# Editing a nanobody against an ArnR1-like winged helix protein

The starting design is a nanobody (VHH) modelled against an ArnR1-like winged helix-turn-helix domain-containing protein from a Candidatus Bathyarchaeota archaeon.

Target sequence: MVDGLAGKRRGRIEIMMDILDRASKGMNKTDIGYGANLNLNMVNGYLPLLMKRGLIVRVDGETGDIFRITQKGRKVLKNYREIEKIT

Starting nanobody: QVQLVETGGGLVQAGGSLRLSCVASGGTSSIASMGWFRQAPGKERDFVAGIIIIDGSPYYQDSVKGRFTISRDNAKNTVYLQMNSLKPEDTAVYYCKARANDIDVFAKPKDVWGRGTLVTVSS

In silico complex, binder last:
Amino acid sequence: MVDGLAGKRRGRIEIMMDILDRASKGMNKTDIGYGANLNLNMVNGYLPLLMKRGLIVRVDGETGDIFRITQKGRKVLKNYREIEKIT
Amino acid sequence: QVQLVETGGGLVQAGGSLRLSCVASGGTSSIASMGWFRQAPGKERDFVAGIIIIDGSPYYQDSVKGRFTISRDNAKNTVYLQMNSLKPEDTAVYYCKARANDIDVFAKPKDVWGRGTLVTVSS
């Protein structure tokens, strides 16, 4: 496996959209990290940014805190996917 | 500090309906989400339904989807749980919970609980 070679890195916006996609069903911080292939430092950097923009919120889940996408976040994710289709 | 008062519990026949209300007072502009939990005798307190306050987005435990509806009246700082097609296994004390709006993911969320309202569903 040739991890880390050129052309395999996600841009900042792609990472944010991957987090929003995981938050669509509600996920805790750990599962977001695993699901979006992010280390703890990256998760801790992106979650506050997304929360500040009103795209996700921290709410109750069955077993602790989860992060859920807002309606604003759903619109952002939908628009990103539409732009991706035409580019 | 936020205070929560639940009402609307009672005795109902299976297949019937109840509407629970949770009125929030004191510092309510800082609430990010509200929700309902329930505790049946001898069981742990389980999540039932929640609502994101800023946009009204609801979310549900799978076992109540299609039967229960959570909603909010922003003007009254009140959250409702409409419970339809009630089953005996829905019998529990229902608790309202509110969570403060805090964008600091490193701080502990501040949660407030109501005192609960008993729902009994008889066969």

Numbering runs sequentially along each chain, without an antibody numbering scheme. Structures and effects on binding all come from a prediction model's assessment of the interface, and none is measured.

The nanobody gathers around the target strand running from V57 to G61. Binder CDR3 forms backbone hydrogen bonds with target R58, makes salt bridges to D60 and D65, and reaches the helix bearing N44, P48 and K52. CDR2 meets target V57, R68, T70 and Q71, while CDR1 touches V59 and framework residues cover D60 and E62.

Each candidate is made from, and compared with, the best design so far, called the incumbent.

## Candidate 1: I103Y

Binder I103, in CDR3, rests against K52 on the target helix. With tyrosine here, the candidate ranks higher and becomes the incumbent. Y103 reaches target M51 as well as K52, and binder D102 gains a salt bridge to target R58. Tyrosine may suit this partly polar surface better than a branched hydrocarbon does, though neither new contact is established as the cause.

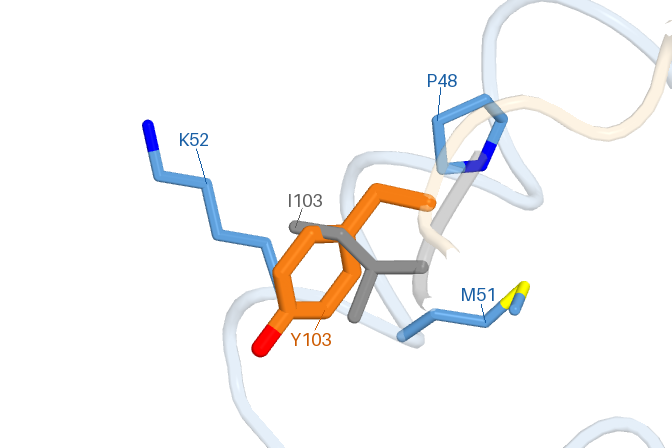
I103Y beside target P48, M51 and K52, with the old side chain gray, the new one orange and target residues blue. Each close-up shows one of several predicted models, with close polar atoms joined by dashes; the text follows the consensus of the predictions, so the two can differ.

## Candidate 2: Y103F

This edit removes the hydroxyl from binder Y103, which lies against target M51 and K52. Predicted affinity is essentially unchanged, so tyrosine stays. F103 touches the same residues, suggesting that the hydroxyl contributes little.

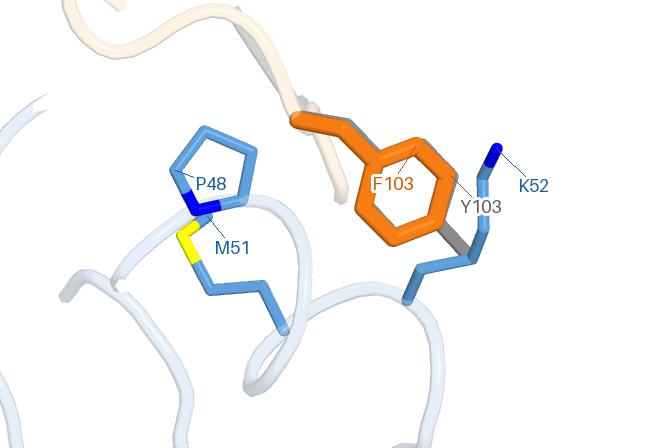
Y103F with target P48, M51 and K52.

## Candidate 3: V105P

In the incumbent, CDR3 residue V105 nestles among target N44, L47, P48 and F67, and its backbone hydrogen-bonds to R58. The proline version ranks about level and is not kept. P105 trades N44 for M51 and preserves the backbone bond, while binder R99 stops leaning on target V59. This largely nonpolar patch appears to accept either compact hydrophobic residue.

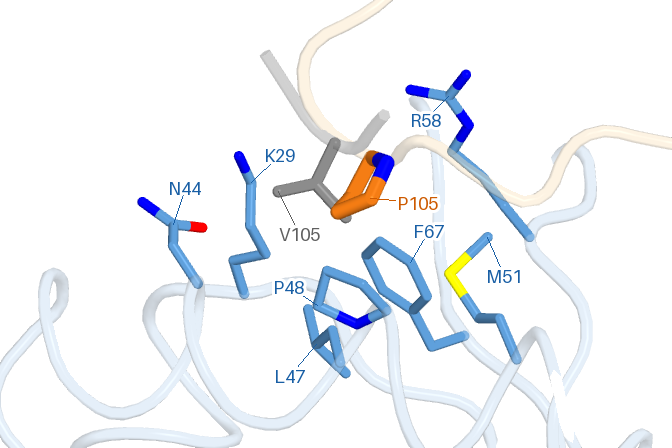
V105P among target K29, N44, L47, P48, M51, R58 and F67.

## Candidate 4: R99E and Y103V

Both edits fall in CDR3. Binder R99 forms salt bridges with target D60 and D65 and hydrogen-bonds to the V59 backbone, while Y103 covers M51 and K52. The pair brings a large predicted loss and is discarded. The model cannot place this candidate reliably. Glutamate may be repelled by the target's aspartates, but its effect cannot be separated from that of the valine.

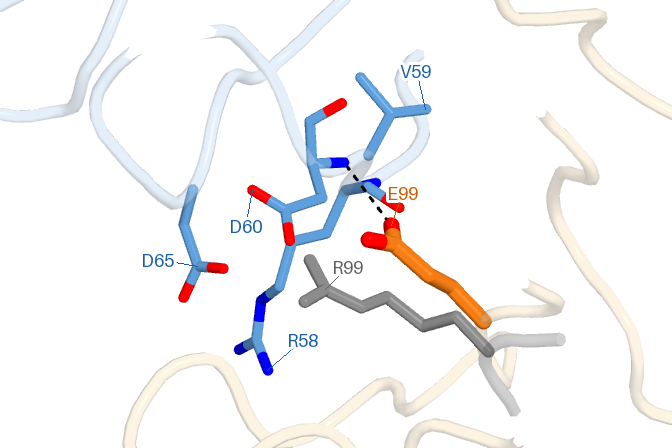
R99E near target R58, V59, D60 and D65.

## Candidate 5: D55S

Binder D55, in CDR2, touches target T70 and Q71 and hydrogen-bonds to the Q71 backbone. With serine, predicted affinity falls sharply, and D55 is retained. No dependable binding arrangement emerges. Q71 begins a helix, where exposed backbone NH groups welcome a negative charge, so a short, neutral serine is probably a poor substitute.

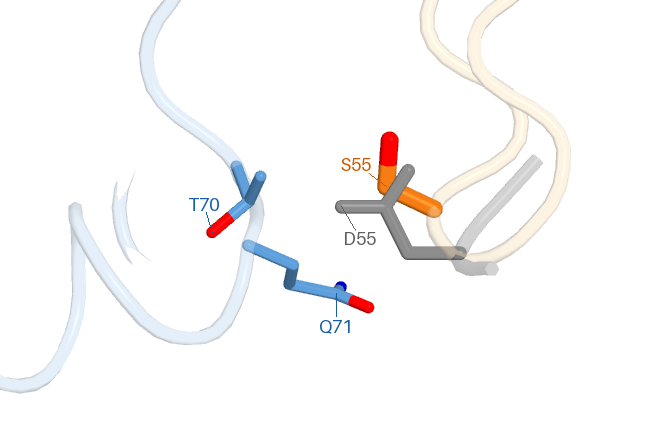
D55S beside target T70 and Q71.

## Candidate 6: I52V

Valine shortens CDR2 residue I52, which leans on target V57. The edit is expected to reduce affinity and is dropped. V52 still touches V57, so the contacts alone do not explain the result, although the smaller side chain may fill the space less snugly.

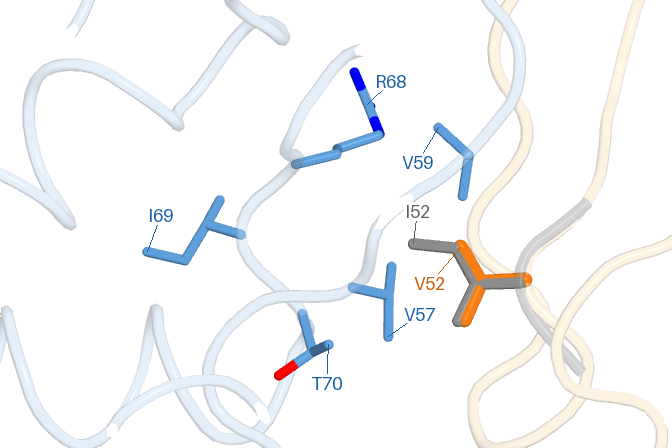
I52V with target V57, V59, R68, I69 and T70.

## Candidate 7: R99L

Leucine replaces binder R99, which bridges to target D60 and D65 and both touches and hydrogen-bonds to V59. Predicted affinity rises, making this the new incumbent.

L99 lies against target V59 and D60. Binder S33 gains a hydrogen bond to the R58 backbone, I52 reaches R68, and the V105 backbone bonds to K29. Binder D102 loses its salt bridge to R58, and binder D62 parts from target E62, shedding both a backbone bond and a like-charge encounter. Nonpolar bulk over V59 is plausibly worth more than arginine's salt bridges, which compete with water.

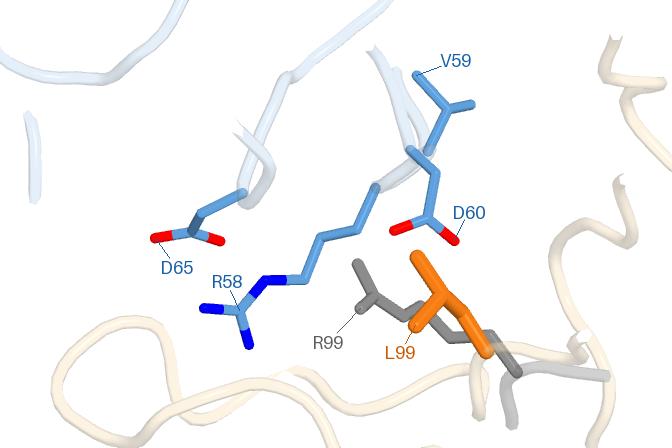
R99L against target R58, V59, D60 and D65.

## Candidate 8: L99A

Alanine trims binder L99, the cover over target V59 and D60, to a methyl group. Predicted affinity is much lower, so leucine remains. A99 only grazes D60. Binder S33 loses its bond to R58, F47 leaves D60, and D111 comes close to the similarly charged D60, although P109 gains contact with D65. The site seems to need enough bulk to reach V59 and support the neighboring contacts.

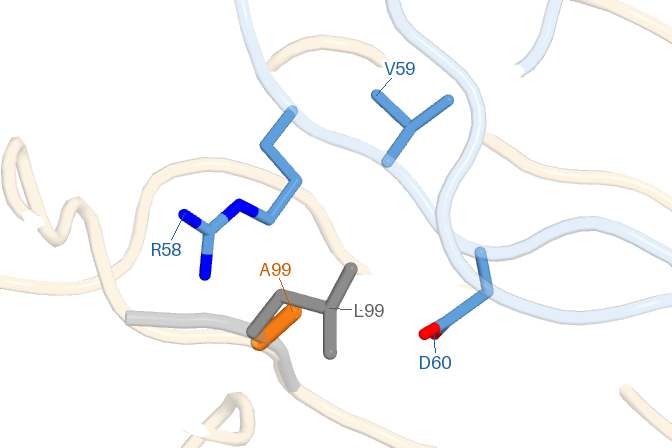
L99A beside target R58, V59 and D60.

## Candidate 9: D55S

Serine is now tried at position 55 with L99 in place. Here, binder D55 touches target Q71 and bonds to its backbone. The candidate ranks far lower and is set aside. Its placement is again uncertain, suggesting that the improved CDR3 cannot make up for the missing aspartate.

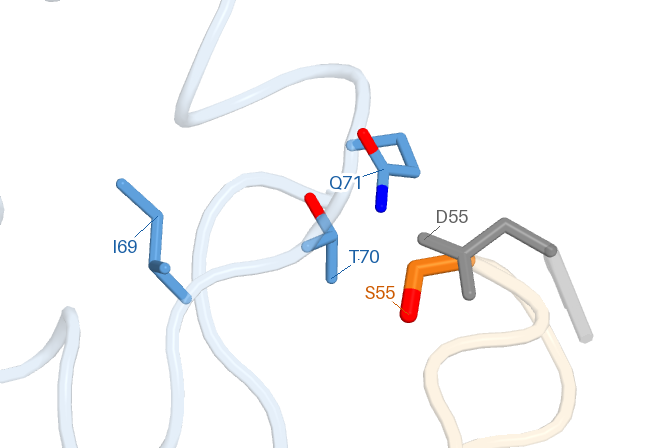
D55S laid onto the incumbent's pose, near target I69, T70 and Q71.

## Candidate 10: D55N and F106Y

Binder D55, bonded to the target Q71 backbone, becomes asparagine, and CDR3 residue F106, resting on target N44, gains a hydroxyl. Together the edits are expected to reduce affinity greatly, and neither is kept. The model finds no convincing arrangement. Losing the charge at 55 is a plausible cause, but this candidate cannot apportion the effect.

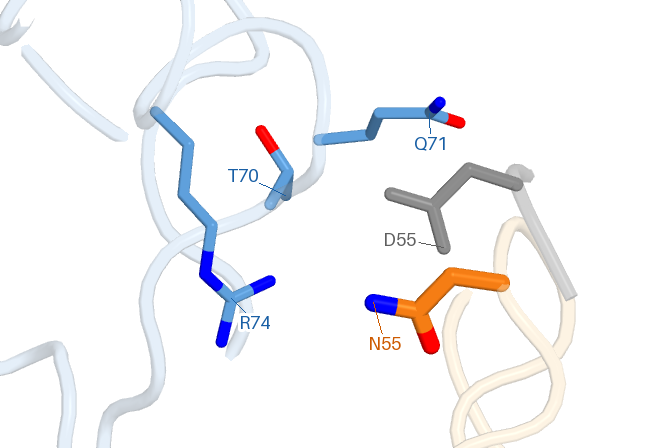
D55N with target T70, Q71 and R74.

## Candidate 11: F106N

A small amide replaces the ring of binder F106, which sits against target N44. The result is a predicted gain, and N106 joins the incumbent. It hydrogen-bonds to target K29 and N44, while binder P109 picks up contact with D65. These polar target residues probably prefer a hydrogen-bonding partner to a nonpolar ring.

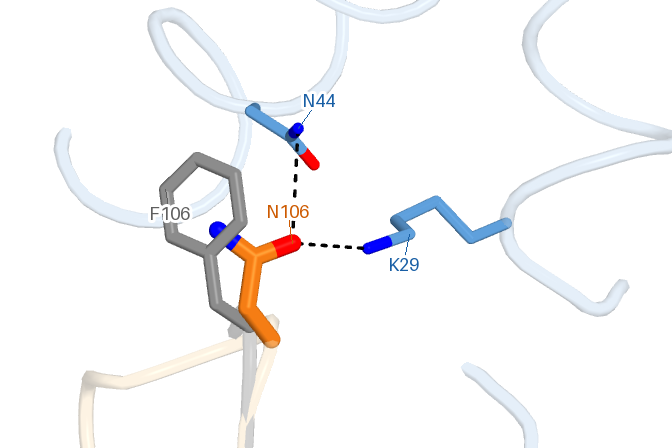
F106N beside target K29 and N44.

## Candidate 12: D55N

On its own, this edit keeps roughly the shape of binder D55, the partner of the target Q71 backbone, while removing its charge. Predicted affinity falls steeply, and aspartate stays. No trustworthy pose is found. Since asparagine can also accept hydrogen bonds, the charge itself seems important. D55N could therefore account for candidate 10, leaving the effect of F106Y unknown.

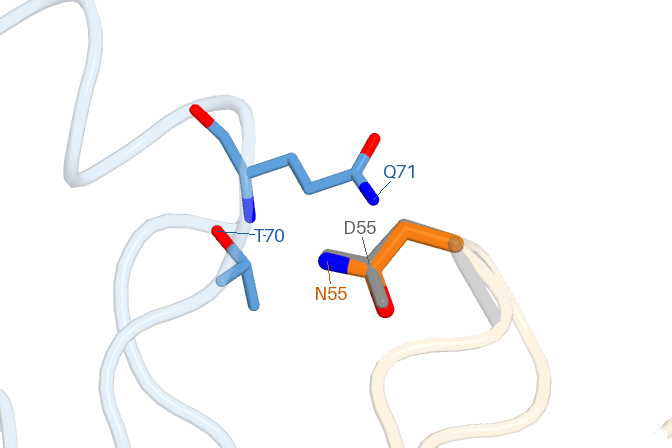
D55N laid onto the incumbent's pose, beside target T70 and Q71.

## Candidate 13: I52T and D55S

Binder I52, now touching target V57 and R68, becomes threonine, while D55, bonded to the Q71 backbone, becomes serine. This CDR2 pair ranks much lower and is not adopted. The model cannot settle on how it binds. D55S alone behaves similarly in earlier backgrounds, so little can be inferred about threonine.

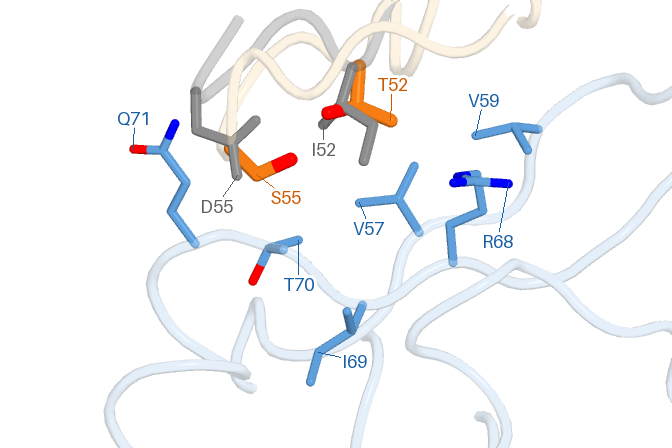
I52T and D55S laid onto the incumbent's pose, with target V57, V59, R68, I69, T70 and Q71.

## Candidate 14: Y103N

Asparagine replaces binder Y103, whose ring spans target M51 and K52. Predicted affinity holds about steady, and the incumbent keeps tyrosine. N103 touches only K52, so in this background neither the ring nor the M51 contact appears essential. That cautions against crediting M51 for the result of candidate 1.

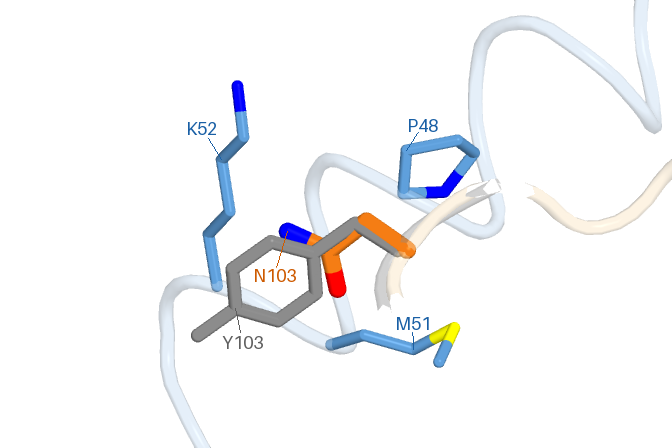
Y103N near target P48, M51 and K52.

## Candidate 15: A100H and N101Q

Neither A100 nor N101, both in binder CDR3, makes lasting contact with the target. Changing them to histidine and glutamine is expected to enhance affinity, and both edits are carried forward. The new residues also lack steady target contacts. An effect on loop shape is possible, but the contacts offer no explanation, and neither edit can be credited alone.

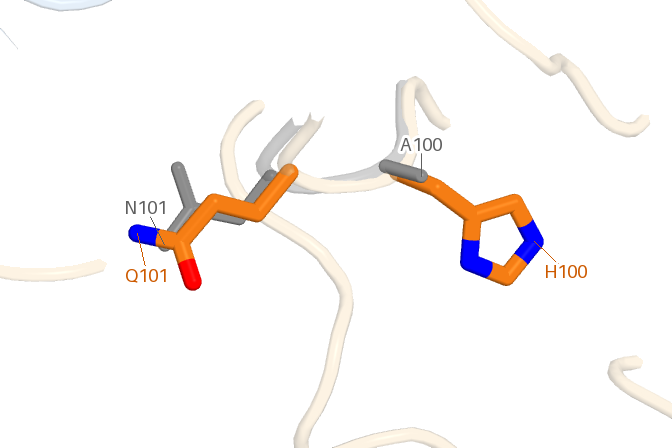
A100H and N101Q, with no target residue close enough to draw.

## Candidate 16: D104N

This edit neutralizes CDR3 residue D104, which hydrogen-bonds to target R58 through its backbone. Predicted affinity is higher, and the candidate takes over as incumbent. N104 makes the same bond, so the contacts leave the gain unexplained. Removing a charge near binder D102 might help the loop hold its shape.

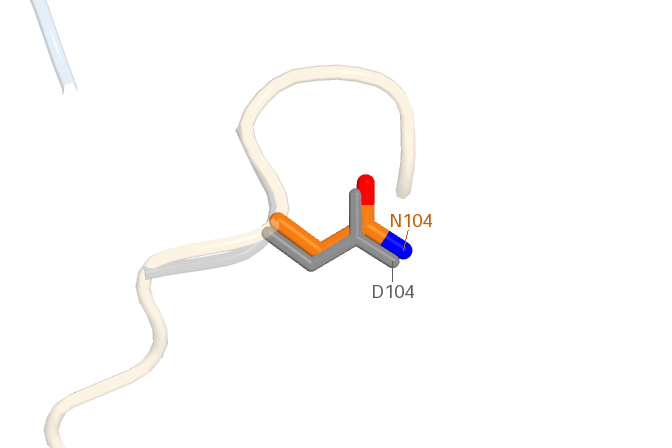
D104N, with no target residue near enough to be shown.

## Candidate 17: S57R

Binder S57, in CDR2, hydrogen-bonds to target Q71. Arginine here produces a large predicted loss, so serine is kept. R57 presses against Q71 and R74 without that bond, placing its positive charge beside that of target R74. Binder Y59 also loses its bond to the D60 backbone, and N106 its bond to N44. Repulsion and added bulk probably disturb the wider fit.

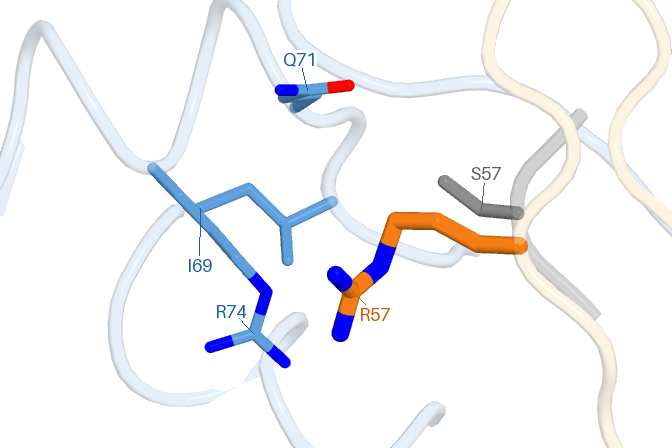
S57R with target I69, Q71 and R74.

## Candidate 18: S33V

CDR1 residue S33 touches target V59 and hydrogen-bonds to the R58 backbone. The valine candidate ranks far lower, leaving the incumbent in place. V33 still meets V59, but the hydrogen bond disappears and binder F47 loses contact with target D60. A small hydroxyl-bearing residue seems to suit this strand edge better than a branched, nonpolar one.

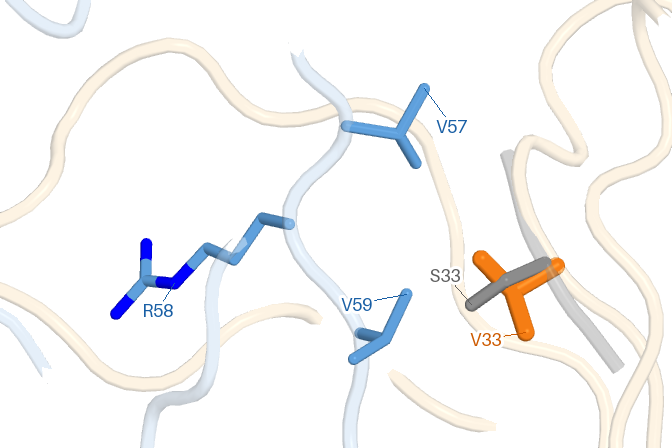
S33V beside target V57, R58 and V59.

## The resulting design

The best design overall is candidate 16, carrying R99L, A100H, N101Q, I103Y, D104N and F106N, all in CDR3. It ranks far higher than the starting design, and its interface is predicted with confidence.

Final nanobody: QVQLVETGGGLVQAGGSLRLSCVASGGTSSIASMGWFRQAPGKERDFVAGIIIIDGSPYYQDSVKGRFTISRDNAKNTVYLQMNSLKPEDTAVYYCKALHQDYNVNAKPKDVWGRGTLVTVSS

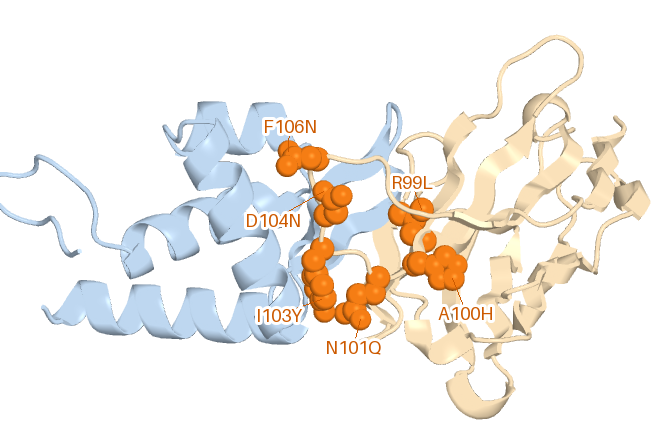
The final complex, with the target pale blue, the binder pale orange and side chains that differ from the start as orange spheres.

## What this target wants from a binder

The predictions favor a binder centered on the target's V57 to G61 strand. Target R58 takes hydrogen bonds from the backbone of binder N104 and A107 and from S33, where serine is preferred to valine. Over target V59 and D60, binder position 99 does best with leucine's nonpolar bulk, and isoleucine beats valine at 52, against target V57. Binder F37, F47, Y59 and K97 also line this strand, though none is tested by an edit.

At target Q71, the predictions strongly favor a negatively charged aspartate at binder 55 and a small hydrogen-bonding serine at 57. Target K29 and N44 suit a polar asparagine at 106, and the patch around P48 and F67 accepts valine or proline at 105. Position 103 is fairly tolerant, with phenylalanine and asparagine each matching tyrosine. Asparagine at 104 and the H100 and Q101 pair are favored for reasons the contacts do not reveal.

The predictions argue against neutralizing binder D55, shrinking 52 or 99 to valine and alanine respectively, removing the hydroxyl at 33, or placing a bulky positive side chain beside target R74.